Side-chain swaps in a minibinder against a carrier domain-containing protein

The target was a carrier domain-containing protein from Bacteria candidate phyla.

Target sequence: MQRGILKLTNDEVKELLNHFNLENHKDTPLGNKLGSIDLNLSEVEILLSEDEVETIMDEIGIPVGNITMDSLIQKLSNFMMTLRS

Starting minibinder: NKVIKEAEKTVNEIIKKIDSGELKKKLRRTLEHFKSQIREGLKKDPNISKEKLEMYKKVFLNRIEFVVDRFERENQ

This is the structural model for those sequences.
Amino acid sequence: MQRGILKLTNDEVKELLNHFNLENHKDTPLGNKLGSIDLNLSEVEILLSEDEVETIMDEIGIPVGNITMDSLIQKLSNFMMTLRS
Amino acid sequence: NKVIKEAEKTVNEIIKKIDSGELKKKLRRTLEHFKSQIREGLKKDPNISKEKLEMYKKVFLNRIEFVVDRFERENQ
Repeated sequence: MQRGILKLTNDEVKELLNHFNLENHKDTPLGNKLGSIDLNLSEVEILLSEDEVETIMDEIGIPVGNITMDSLIQKLSNFMMTLRS
Repeated sequence: NKVIKEAEKTVNEIIKKIDSGELKKKLRRTLEHFKSQIREGLKKDPNISKEKLEMYKKVFLNRIEFVVDRFERENQ
């Protein structure tokens, strides 16, 4: 199972958490690591497996409507392609 | 909308090559979620640029390929 580090800005993390329901994932490594992010950091690094990034994408989909979310989903898409190679 | 139609066509073509009913069902649910989110976005902002809509389609299709590749590797 491939893993990688996803780098996001704090604004992108906030947007992710607006769409990812931490309560539904509270007993999982993914839920714990997303719930423990320090939002005061300007840049956040998250170690994610293929399974974890798929879970994120399943939950958030492709929400339309703001530039921060557009940047987030593009970073997630590029990250997925990196993990495939 | 053209982006929705193109995404639907591509997913339907991919589904024809899949033997797993579970994977087909997952891809269909994922497609319907994408269609719903694009429709909601166009409702709120009908003037979304063509370039942005193509970006959403590309992200969606990359996700479809990622899901298929993982499913096939894990069920080998």

All structures and effects described here were predicted by computation, and none was measured in an experiment.

1. The first mutant combined K52R and R70K in the binder's third helix. K52 had formed a salt bridge with target D70, and R70 with target E50, D51 and E54. By the model, the mutant was more likely to bind, and it became the working design. R52 kept its bridge and added a hydrogen bond to the backbone of target G65, while K70 bridged only D51 and E54. Both swaps preserved positive charge opposite acidic residues, and arginine's extra hydrogen-bond donors may have helped at 52, although neither swap was tested alone.

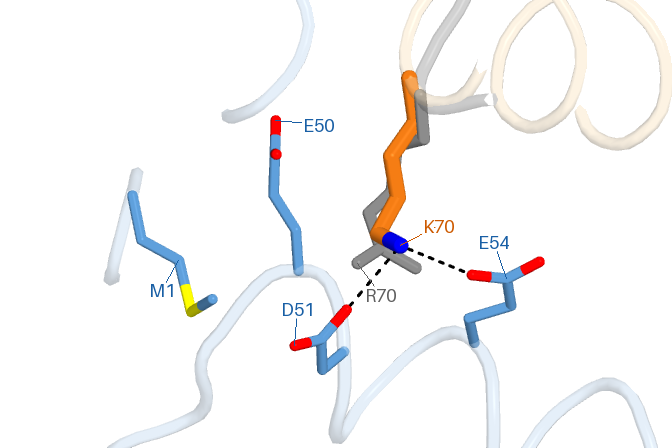
Binder swap R70K near target E50, D51 and E54, with the old side chain in gray, the new one in orange and target residues in blue. In every panel, a dashed line is a polar contact in that particular model; some don't hold up in repeat predictions, and the text doesn't count them.

2. Q37V, R63N and F66Y were made together. Q37 in the second helix had hydrogen-bonded to the backbone of target I60 and I62. In the third, R63 had contacted target M57, D58 and M80, and F66 had rested against target E50, V53 and M80. The model rated this mutant far less likely to bind and could not place it reliably, leaving no new contacts to inspect and the cause unresolved.

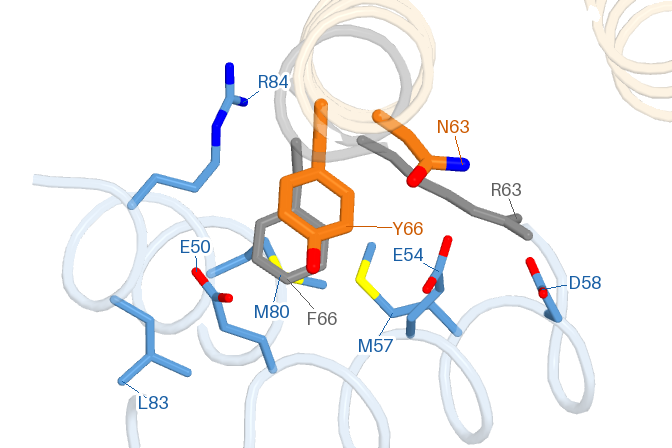
Binder swaps F66Y and R63N, with target E54, M57, D58 and M80.

3. The next pair was F60V and K70Y. F60 had only grazed target I62, whereas K70 bridged target D51 and E54. Binding became less likely in the model. V60 made contact with I62, and Y70 lay against target M1, E50 and D51, hydrogen-bonding to the last. A neutral ring was probably a poor substitute for a positive charge on this acidic patch.

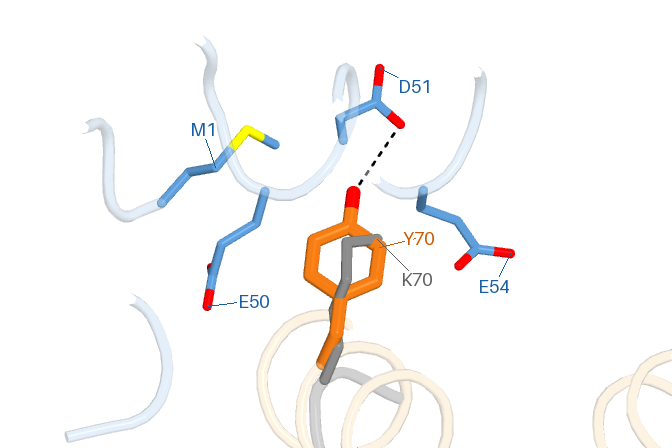
Binder swap K70Y, with target M1, E50, D51 and E54.

4. M55H was paired with R73K. M55 had lain across target D70, I73 and Q74, and R73 had bridged target E50. The mutant was predicted to be less likely to bind. K73 retained the bridge, but H55 made no lasting contact, and binder Y56 also lost target I73. The shorter, more polar histidine seemed unable to cover this surface as flexible methionine had.

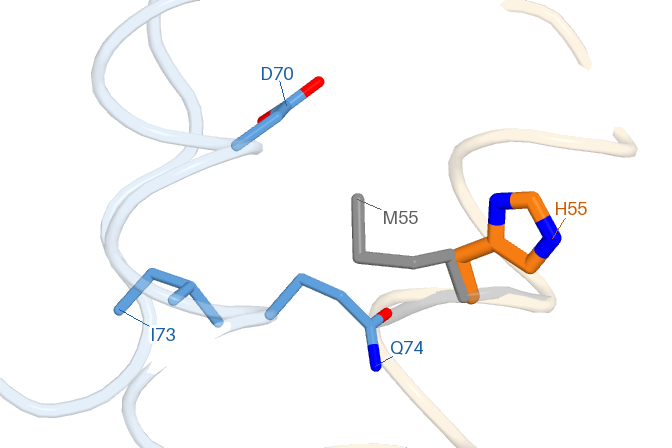
Binder swap M55H, with target D70, I73 and Q74.

5. This mutant carried H33R, R52L and D69E. H33, in the second helix, had brushed target residues D58 to G61; R52 bonded to target G65 and D70, and D69 bridged target R84. The modelled likelihood of binding fell. R33 gained hydrogen bonds to the backbone of target D58 and E59, and E69 kept its bridge. L52 hardly reached D70, and binder Q37 lost its bond to target I60. With gains and losses mixed, no single cause stood out.

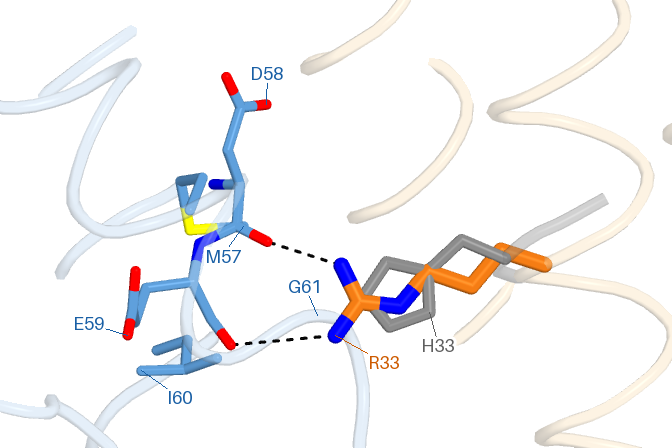
Binder swap H33R beside target residues M57 to G61.

6. Q37M and R52Y replaced the glutamine bonded to the backbone of target I60 and I62 and the arginine bonded to target G65 and D70. By the model, the result was much less likely to bind. Both new side chains touched the target but lost the polar bonds. Binder M55, Y56 and V59 also lost contact with target I73, D70 and I62, respectively. Although other contacts formed, this disturbance along the third helix may have contributed to the drop.

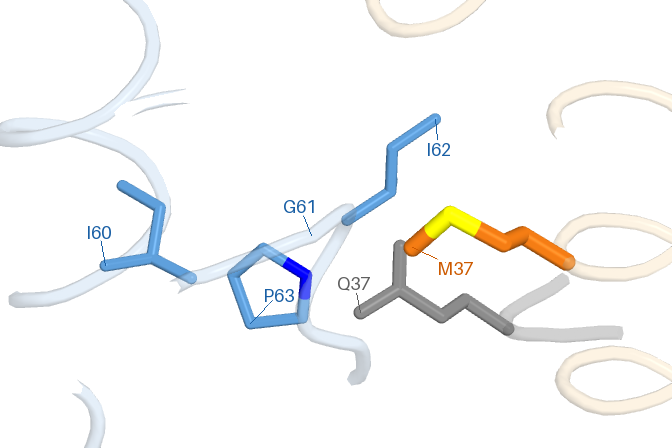
Binder swap Q37M beside target residues I60 to P63.

7. V59F and F66M altered two hydrophobic residues of the third helix. V59 had touched target I62 and S77, and F66 target E50, V53 and M80. The model judged the mutant less likely to bind. F59 reached target I62, D70 and I73, while binder M55 lost I73 and Q74. M66 touched only target S77 and M80. The ring at 59 may have crowded its neighbour, and methionine apparently covered less of the surface at 66.

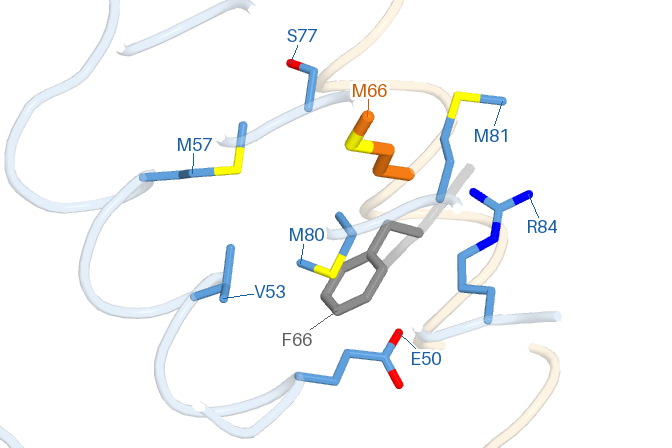
Binder swap F66M, with target E50, V53, S77 and M80.

8. F66M was tried again, now with K26E and R52N. K26, in the second helix, had bridged target E54; R52 and F66 had the contacts described above. Binding was far less likely according to the model, which found no dependable arrangement for the complex. Glutamate at 26 would face the acidic target E54 and D58, so repulsion was plausible, but its effect could not be separated from the other swaps.

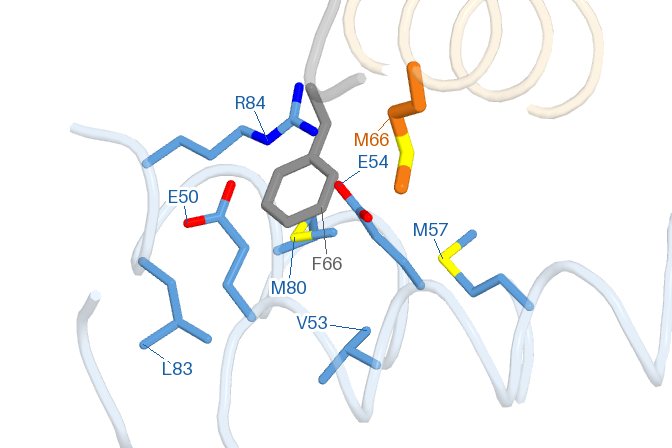
Binder swap F66M, with target E50, V53, M57 and M80.

9. K26R, V59Q and D69E changed the residues facing target E54, I62 and S77, and R84, respectively. The predicted chance of binding dropped sharply. R26 bridged target E54 and D58, and E69 still bridged R84. Q59 left I62 for target I73 and a hydrogen bond to Q74, while binder M55 and Y56 both lost I73. Since the charge pairs survived, the likeliest problem was a polar amide within the hydrophobic cluster.

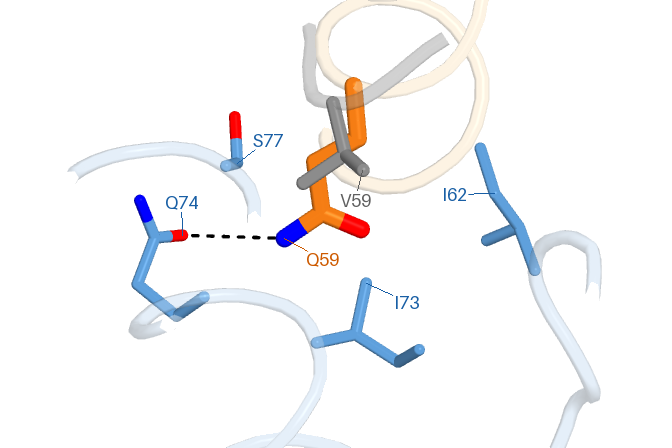
Binder swap V59Q, with target I62, I73, Q74 and S77.

10. F34H and Q37L were introduced in the second helix, where F34 touched target I62 and Q37 bonded to the adjacent target backbone. By the model, the mutant was about as likely to bind as the working design, which was retained. H34 still touched I62. L37 lay along target G61, I62 and P63, and binder I48 and F60 gained contacts with target V64 and I62. This nonpolar contact may have offset the lost hydrogen bonds.

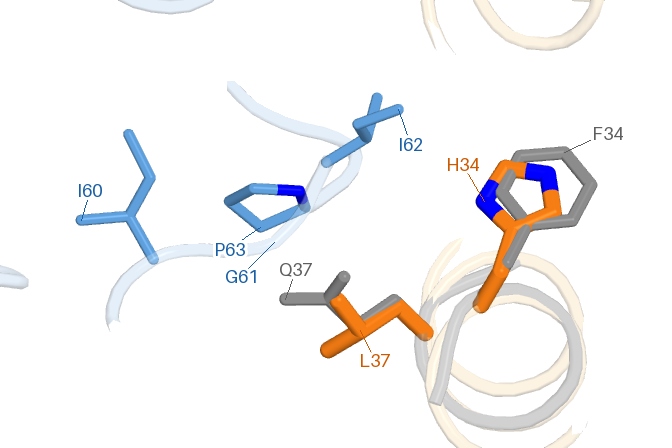
Binder swaps Q37L and F34H beside target residues I60 to P63.

11. H33K, K43R and R63Y came next. H33 had little contact with the target and K43 none that persisted. R63 had bridged target D58, bonded to the M57 backbone and touched M57 and M80. The model found this mutant more likely to bind, and all three swaps entered the working design. K33 hydrogen-bonded to the backbone of target D58 and E59, while R43 remained unengaged. Y63 lay against target E54, M57 and M80 and hydrogen-bonded to D58 and the E54 backbone. Tyrosine plausibly suited this mixed surface, offering a ring to the methionines and a hydroxyl to polar groups, though its share of the gain was not isolated.

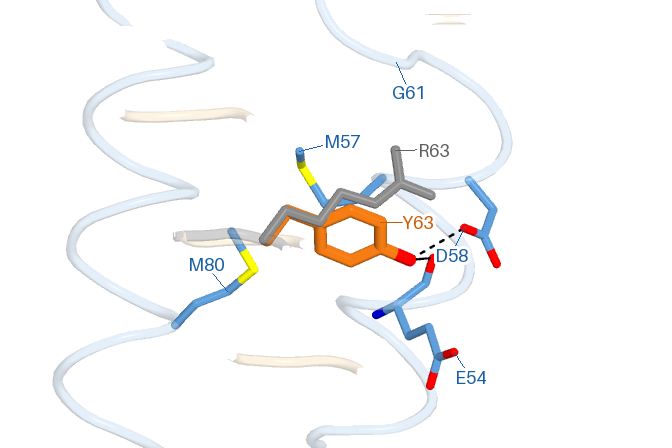
Binder swap R63Y, with target E54, M57, D58 and M80.

12. K5R, K26R and R52K each exchanged one basic residue for another. K5, in the first helix, had no target partner; K26 bridged target E54 and D58, and R52 bonded to target G65 and D70. The modelled likelihood of binding was essentially unchanged, and the swaps were not kept. The salt bridges at 26 and 52 persisted, probably explaining the tolerance, although K52 lacked the G65 bond and binder Y63 lost its bond to D58.

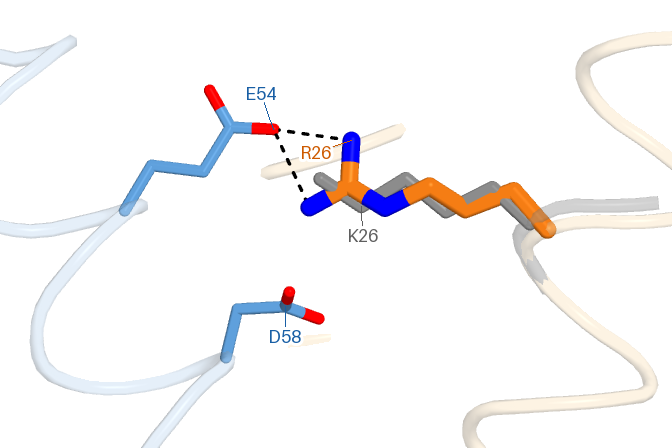
Binder swap K26R, with target E54 and D58.

13. K33I and R52E replaced the lysine bonded to the target D58 and E59 backbone and the arginine bonded to target G65 and D70. The mutant was neither more nor less likely to bind in the model and was set aside. I33 had no stable contact, and E52 placed a negative charge near D70. New contacts from binder Y56 to the target G65 backbone and from V67 to target E54 may have compensated. Neither original side chain appeared essential in this design.

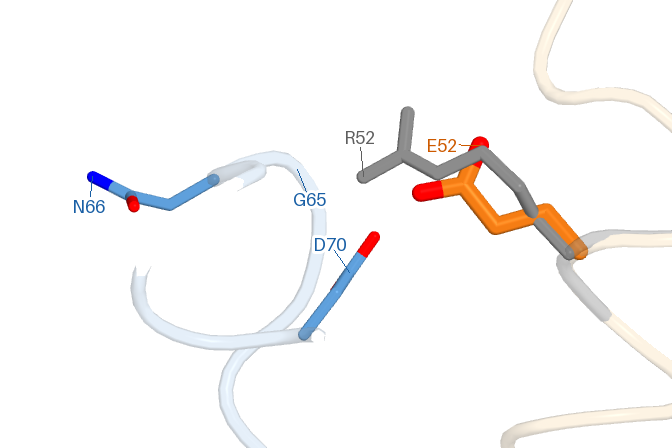
Binder swap R52E, with target G65, N66 and D70.

14. E22A and K44R in the second helix were combined with E51A in the third. None of these positions had a lasting target contact. Predicted binding was about as likely as before, and the working design stood. The replacements also made no contacts, as expected for positions outside the interface.

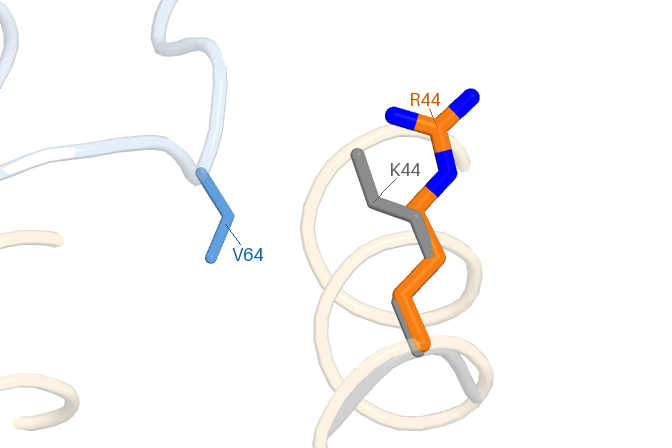
Binder swap K44R, with target V64.

15. G41D was paired with K70Q. G41, in the second helix, had just grazed target V64, and K70 bridged target D51 and E54. By the model, this mutant was far less likely to bind, and its placement was uncertain. Losing the charge at 70 probably hurt, as with K70Y, but aspartate may also have fitted poorly beside the hydrophobic V64.

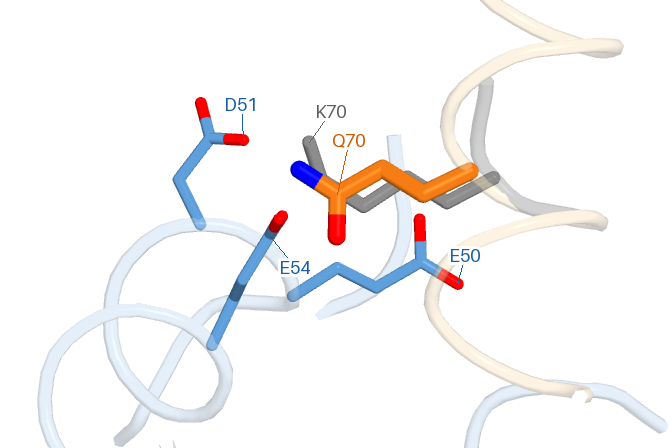
Binder swap K70Q laid onto the working design's pose, with target E50, D51 and E54.

16. K33I was repeated with N62F. K33 had bonded to the target D58 and E59 backbone, and N62, in the third helix, to target S77. The model showed no appreciable change in the likelihood of binding, so neither swap was adopted. I33 again lacked a partner, while F62 rested against target M80, M81 and R84. The added hydrophobic contact may have balanced the lost hydrogen bonds.

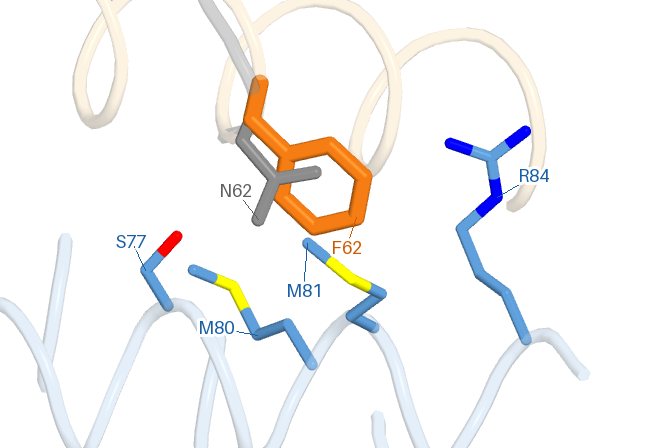
Binder swap N62F, with target S77, M80, M81 and R84.

The best design was mutant 11, which differed from the start by H33K, K43R, R52K's reverse (K52R), R63Y and R70K. By the model it was far more likely to bind than the starting design, and its interface was predicted with confidence.

Final minibinder: NKVIKEAEKTVNEIIKKIDSGELKKKLRRTLEKFKSQIREGLRKDPNISKERLEMYKKVFLNYIEFVVDKFERENQ

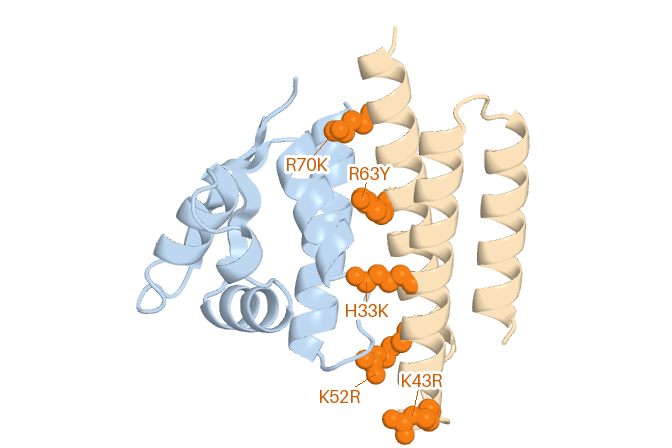
The final complex, with the target in pale blue, the binder in pale orange and side chains that differ from the start as orange spheres.

The predictions favored a binder with a hydrophobic centre and charged edges, carried mainly by the third helix. Binder M55, Y56 and V59 covered the surface around target I62 and I73, and every mutant seen to lose the contact between M55 and I73 fared worse. Mutants with histidine at 55, or a bulky or polar residue at 59, were disfavored. Aromatic side chains were preferred around target V53, M57 and M80, with phenylalanine at 66 and tyrosine at 63, where it could also hydrogen-bond.

At the edges, the favored designs set basic residues at binder positions 26, 70 and 73 against target E50, D51, E54 and D58, and acidic residues at 65 and 69 against target R84. Binder positions 33, 34, 37, 52 and 62 tolerated changes in some combinations, and remote surface swaps made little difference. Since the swaps were always tested in groups, these assignments remain inferences, but the predictions argued against a neutral residue at 70, an acidic one at 26 and any disturbance of the hydrophobic cluster.